# A minibinder against a Clostridia 4-vinyl reductase

The target is 4-vinyl reductase from Clostridia bacterium.

Target sequence: MGGRSVTAVVGREIGKSLGCMTVEDFLKVLLDLKIGMPEVVEKSERKIVIQLHDCMVCDGMDDVGEMVCDLEGAIIEGALASILNRPVSVKETQCNCNGDGVCEFTATIR

Starting binder: PKDKKIMKEFQKLFLSMIEDFKKADKDEIEEIPDKYLDKFEKLPESNEIDEDYAKFVELTFKKTLKIFEFLFKKKQ

Co-folded model of the target and the binder:
Amino acid sequence: MGGRSVTAVVGREIGKSLGCMTVEDFLKVLLDLKIGMPEVVEKSERKIVIQLHDCMVCDGMDDVGEMVCDLEGAIIEGALASILNRPVSVKETQCNCNGDGVCEFTATIR
Amino acid sequence: PKDKKIMKEFQKLFLSMIEDFKKADKDEIEEIPDKYLDKFEKLPESNEIDEDYAKFVELTFKKTLKIFEFLFKKKQ
């Protein structure tokens, strides 16, 4: 998929541009943007798992849903890296477009 | 190899658009969507690209606009 590397760079820059200082501020931004209902379901020194309930990102976009979730994952990656001032890698571990009922992103913090 | 080159050009345009949004005043922000839509459509070989890729670029563009409209509103 030719757009995945572009999505990663663009998304990380968007996430950084949010200017969030805490994870709580970032979750509030996600809610205000109406991306979904964010919930931190796991948080440790090296791992943060965020679920987006009622995820609107994939609605009506089934043909390109995976690519859209990649953007949201990259935004989370950029925002968390900025907040924590540490390298962060985010992977989508559940996707509403795949019928999982929720969008889930797992952030690994180095 | 051709796809890698055009992807780098899309990336450049998206990053440039983000910078324009960050610097824009009220009058400038209204012109950014049309300016960059035109630039995206005029990229060499853009009409030779897979239809799914074109939908991806369009969707990413629309979501980027929504995000920066929100951020601009918060600055005021």

All structures here were computed, and every effect on binding was judged from those predictions rather than measured.

## The binder's first and third helices

We begin with Q11I, which appeared to impair predicted binding severely. In the starting design, our first template, Gln11 of helix 1 lay against the target's Val6 and Val9. Isoleucine might seem a natural partner for two valines, yet the variant could not be placed reliably on the target, and the original contacts do not explain why.

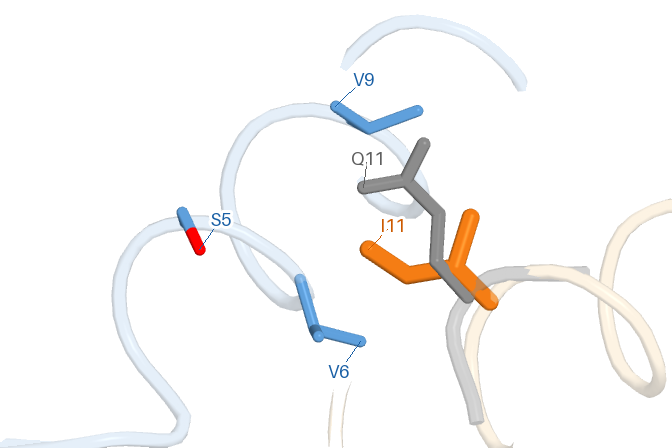
Q11I overlaid on the template's pose near target Ser5, Val6 and Val9, with the old side chain gray, the new one orange and target residues blue. In every panel, a dashed line is a polar contact in that particular model; the description keeps to bonds found in a majority of the models.

In simulations of the complex, K55V/K66I/L71A was predicted to bind far less favorably than the template. On helix 3, the two lysines had only grazed target Val64 and Leu33, while binder Leu71 had rested on target Leu18. Alanine may have been too short to cover that leucine, but with three changes and no trustworthy pose, we cannot assign blame.

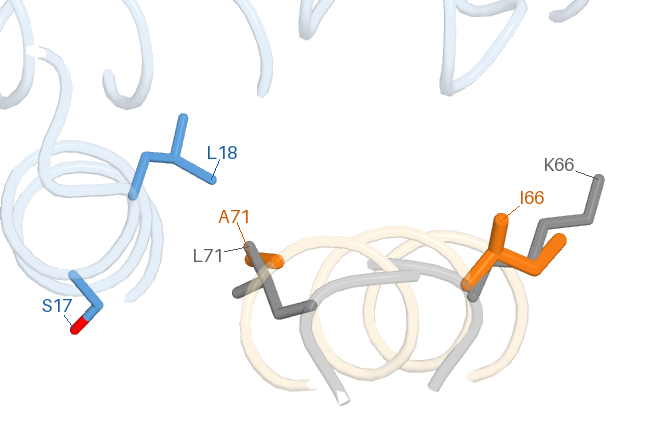
L71A and K66I, with target Ser17 and Leu18.

For K63D/F70Y/L71V, the call was that predicted binding went sharply down. Binder Lys63 had leaned on the target's Leu71, Phe70 on its Asp32 and Leu33, and the binder's own Leu71 on its Leu18. Aspartate lacks lysine's long hydrocarbon stem, and valine is shorter than leucine, so nonpolar contact may have suffered. The binding geometry remained uncertain.

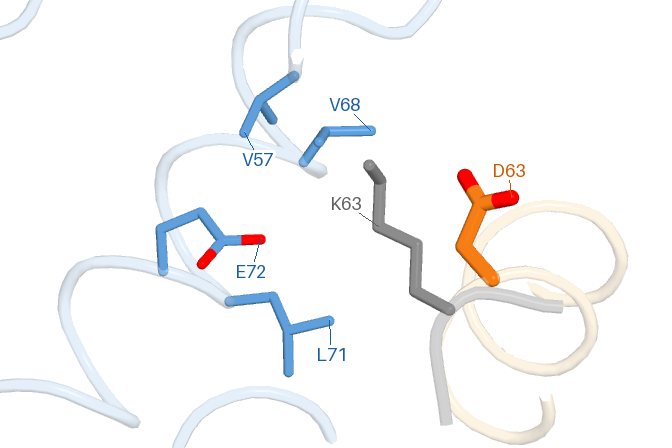
K63D overlaid on the template's pose, with target Val57, Val68, Leu71 and Glu72.

Next came Q11K/F56M/K66Y, a large predicted regression. The trial disturbed binder Gln11 beside target Val6 and Val9, Phe56 against target Gly3, Thr7 and Met67, and Lys66 at the edge of target Leu33. No dependable complex emerged, so the result spoke only to the combination.

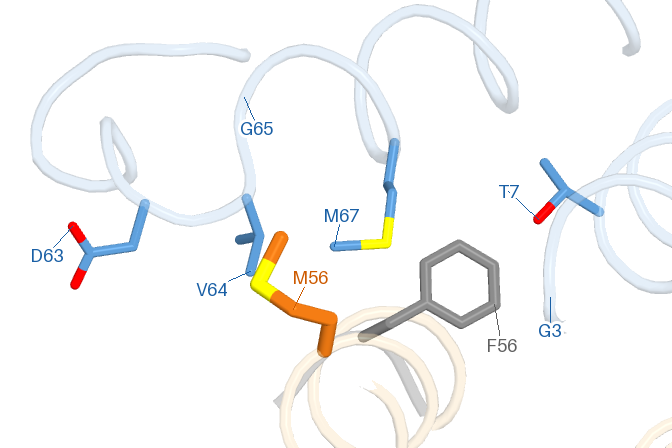
F56M overlaid on the template's pose, with target Gly3, Thr7, Asp63, Val64, Gly65 and Met67.

L15A/L59K/I67V appeared to weaken modelled binding greatly, again without a settled pose. Binder Leu15 had covered target Val9 and Glu13, Leu59 had met Val68, and Ile67 had touched Ile14 and Leu33. Shrinking two hydrophobic side chains and putting a charge on the third plausibly cost too much packing. The starting design remained the template.

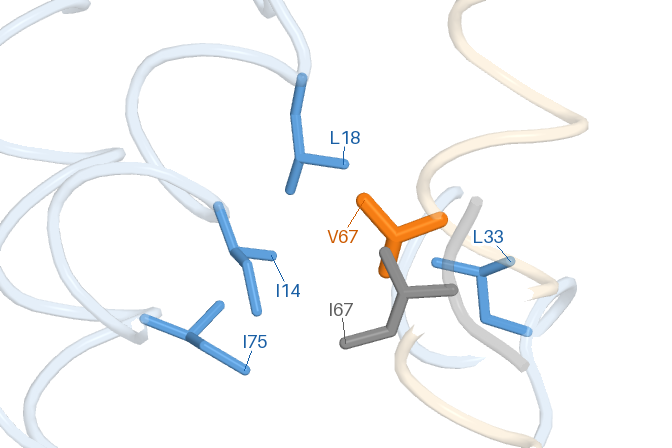
I67V, with target Ile14, Leu18, Leu33 and Ile75.

## Around the target's amino terminus and Val68

In simulations, the M7F variant was predicted to bind about as favorably as the template. Met7, on binder helix 1, had reached target Gly2 and Val6; the ring met only Gly2, and binder Phe14 also lost touch with Val6. Extra hydrophobic bulk apparently bought nothing here, and methionine stayed.

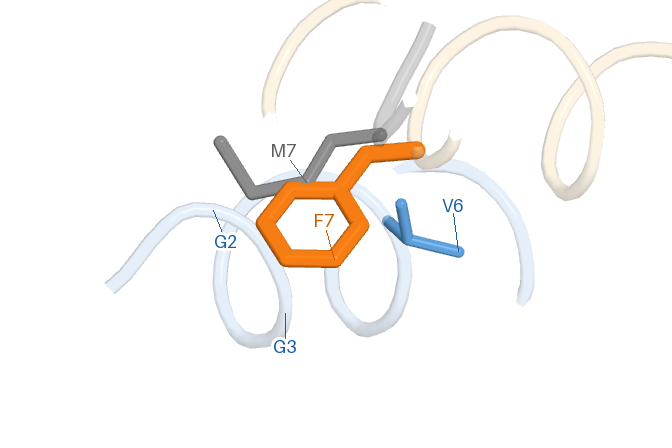
M7F, with target Gly2, Gly3 and Val6.

The call for L59P was that predicted binding stayed flat. Proline gave up leucine's contact with target Val68 and found no lasting replacement, while binder Asp52 gained a hydrogen bond to the backbone of target Gly3. Since proline also tends to strain a helix, this tolerance suggested that Leu59 contributed little. The change was not kept.

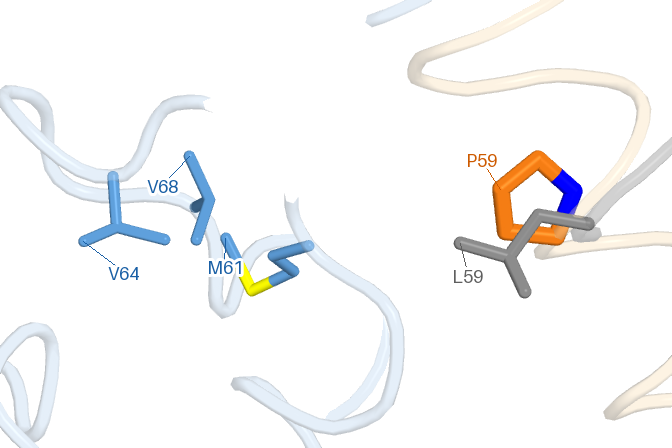
L59P, with target Met61, Val64 and Val68.

Then came M7E/K66Y, a predicted improvement that became the new template. Binder Tyr66 settled against target Leu33, which lysine had merely brushed, while Glu7 traded methionine's packing for light contact with the target's first few residues. Binder Lys22 also gained a hydrogen bond to target Ser17, although Gln11 and Lys63 each lost a contact. A ring should cover leucine well, but this trial could not separate the two changes.

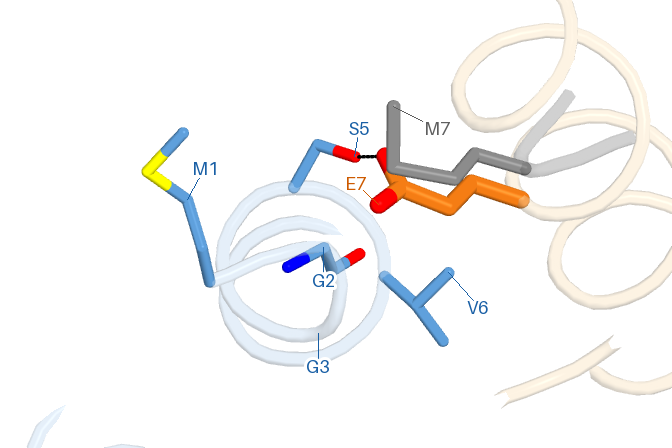
M7E, with target Met1, Gly2, Gly3, Ser5 and Val6.

F56M, now on its own, appeared to improve predicted binding and was carried forward. In this template Phe56 had lain against target Met67; methionine met Gly3 instead. Binder Glu7 gained hydrogen bonds to the backbone of target Ser5 and Val6, and Asp52 no longer sat near the like-charged target Asp63. Perhaps the slimmer, flexible side chain let the binder seat better. Notice that this same change had been part of a combination that fared badly.

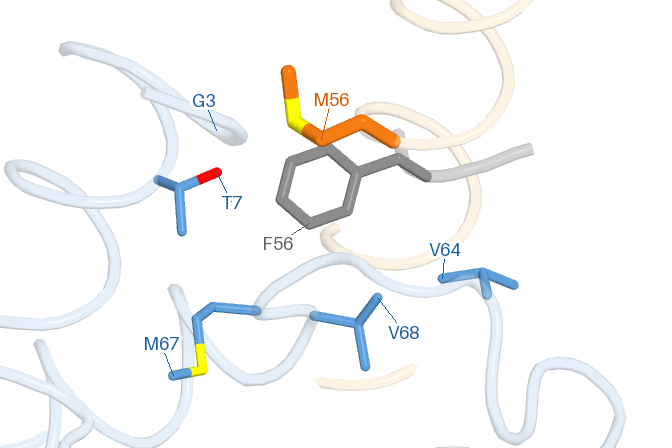
F56M, with target Gly3, Thr7, Val64, Met67 and Val68.

In the modelled complex, the reversion E7M was expected to bind less favorably than the template. Binder Glu7 had hydrogen-bonded to target Ser5 and to the backbone of Ser5 and Val6, whereas methionine offered only packing against Val6. Backbone amides at the start of a helix often lack partners, and a carboxylate suits them, which may explain the preference. Glutamate stayed.

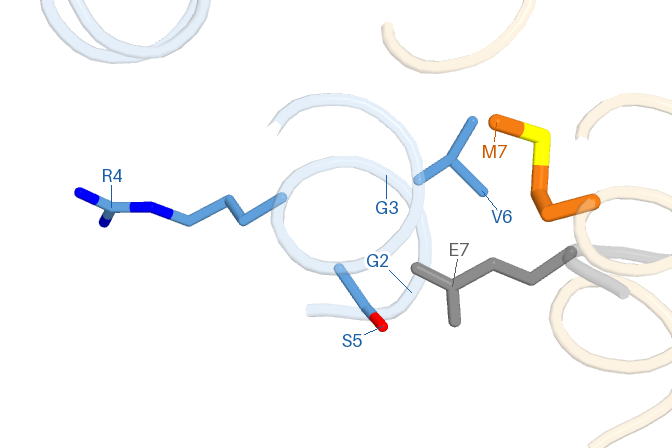
E7M, with target Gly2, Gly3, Arg4, Ser5 and Val6.

## The target's valine patch and Leu33

For Q11E/Y66F/L71A, predicted binding was steeply down. Binder Glu11 kept target Val9 but lost glutamine's contact with Val6 and its hydrogen bond to Ser5, and neighboring Glu7 let go of Ser5 too. Phe66, lacking a hydroxyl, lost the hydrogen bond to target Leu33's backbone, and Ala71 no longer reached target Leu18. Both ends of the interface seemed to loosen, so no single change could be blamed.

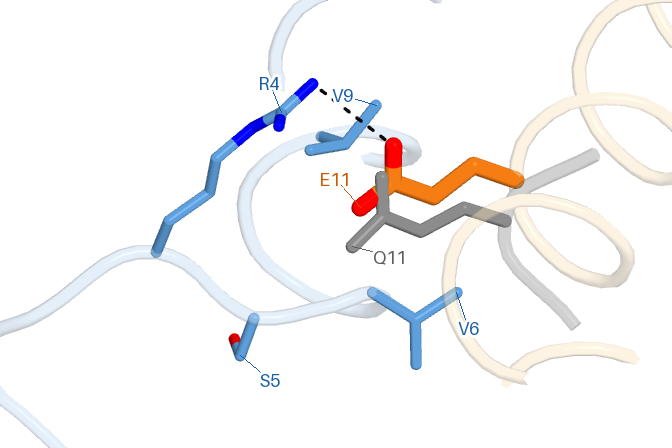
Q11E, with target Arg4, Ser5, Val6 and Val9.

L59E/T60L/F70Y was a predicted step up and became the template. Binder Leu60 kept threonine's contacts with target Val10 and Leu71 and added Val6, as suits a larger nonpolar side chain on a hydrophobic patch. Tyr70 preserved the ring's packing on target Asp32 and Leu33 while adding a hydrogen bond to Asp32. Position 59 had no persistent partner before or after. Either new contact could have helped, even as Glu7 lost its bond to the backbone of target Ser5.

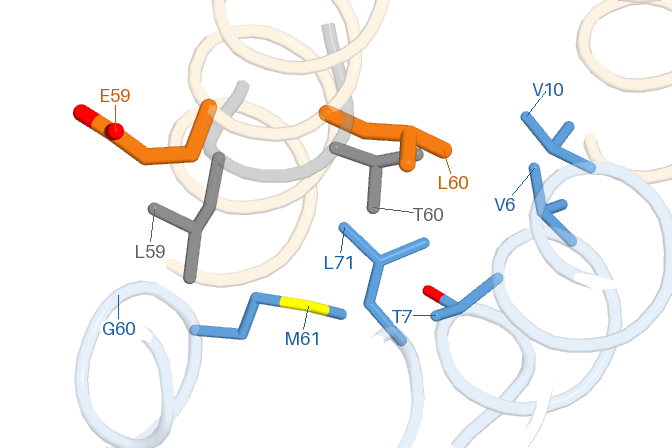
T60L and L59E, with target Val6, Thr7, Val10, Gly60, Met61 and Leu71.

Q11I, tried on this template, appeared to have no real effect on predicted binding and was not adopted. Isoleucine kept the contacts with target Val6 and Val9 but gave up the hydrogen bond to Ser5, which was evidently dispensable here. The same change had been very damaging at the start, so perhaps the revised interface had more support elsewhere.

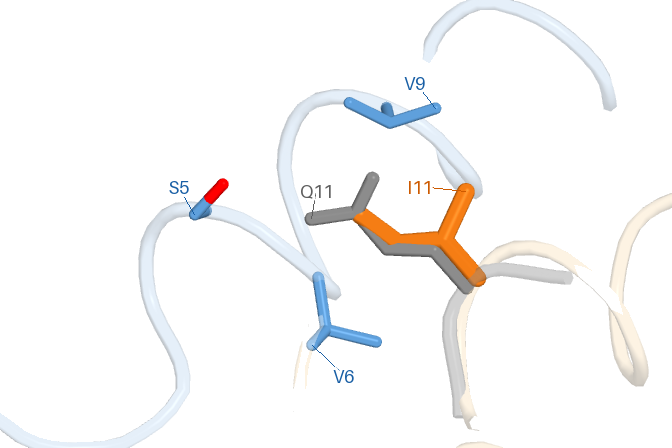
Q11I, with target Ser5, Val6 and Val9.

In simulations, F14L was predicted to bind less favorably than the template. Phe14, on binder helix 1, had spanned target Val6 and Val10, but leucine reached only Val10. Binder Lys22 also lost its hydrogen bond to target Ser17. Staying hydrophobic was apparently not enough; the patch seemed to need the breadth of the ring.

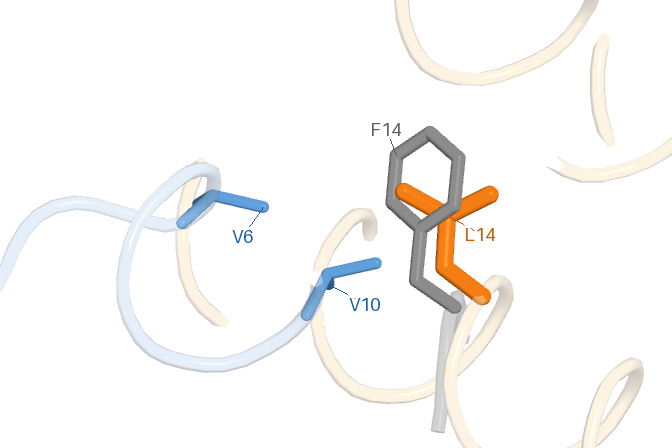
F14L, with target Val6 and Val10.

The call for F14L/K39R/F68M was that predicted binding went down. Binder Leu14 again missed target Val6, and Met68 only skimmed target Ser17, where phenylalanine had packed. Position 39, on helix 2, made no sustained contact as either lysine or arginine. Since F14L was unfavorable alone, all we can say of the other changes is that they did not rescue it.

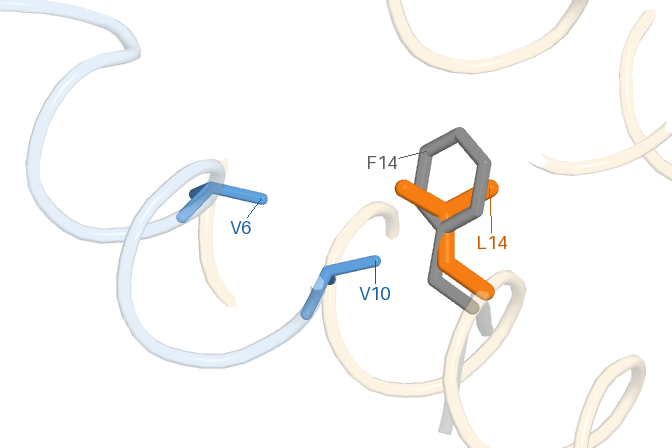
F14L in the triple variant, with target Val6 and Val10.

M56W/E59L/Y66F was a predicted regression from the template. Binder Trp56 moved from target Gly3 to Thr7 and Met67, and Leu59 picked up Val64, but Asp52 again approached the like-charged target Asp63. Phe66 still lay against target Leu33, without the backbone hydrogen bond. The added hydrophobic contact may not have repaid these costs, though the changes were not separated.

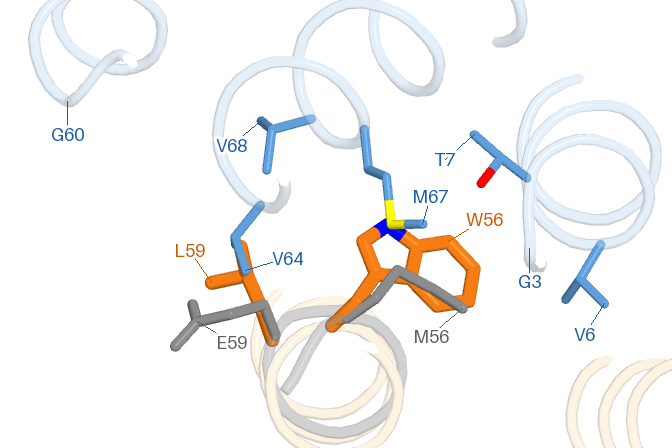
M56W and E59L, with target Gly3, Val6, Thr7, Gly60, Val64, Met67 and Val68.

## The whole interface

The best design carried M7E/F56M/L59E/T60L/K66Y/F70Y. It was predicted to bind far better than the starting design, with a confidently modelled interface.

Final binder: PKDKKIEKEFQKLFLSMIEDFKKADKDEIEEIPDKYLDKFEKLPESNEIDEDYAKMVEELFKKTLYIFEYLFKKKQ

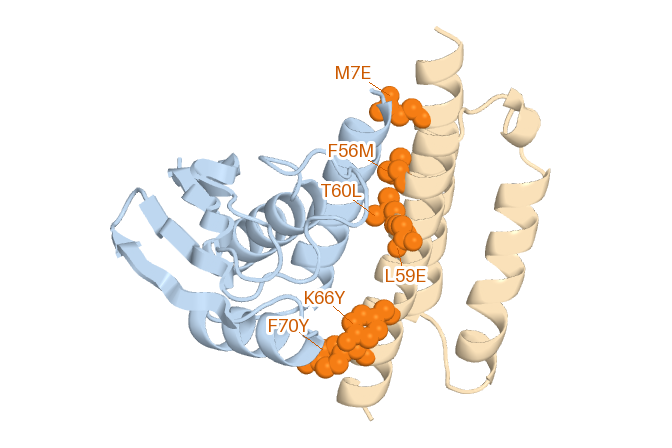
The final complex, with the target pale blue, the binder pale orange and side chains that differ from the start as orange spheres.

So what does this target want? The predictions favor a hydrophobic center with polar groups at its ends. Binder Phe14 and Leu60 covered target Val6 and Val10, with Gln11 and Leu15 alongside on Val9. Binder Ile67 met target Ile14 and Leu33, and binder Leu71 met target Leu18. Of these, the need for a large side chain was shown most directly at position 14.

Near the target's amino terminus, the predictions favor glutamate over methionine at binder position 7, although its hydrogen bonds varied among models and were not evident in the final one. At 56 they favor flexible methionine over phenylalanine. At the far end, tyrosines at 66 and 70 combined packing on target Leu33 with hydrogen bonds to its backbone and to Asp32, though neither was tested alone. Binder Lys22 supplied a salt bridge to target Glu13, while position 59 seemed to need no hydrophobic side chain.

The predictions argue against shrinking binder Phe14. More tentatively, since these changes came only in combinations, they discourage shortening binder Leu71, removing the hydroxyl of Tyr66 and placing a charge at position 11.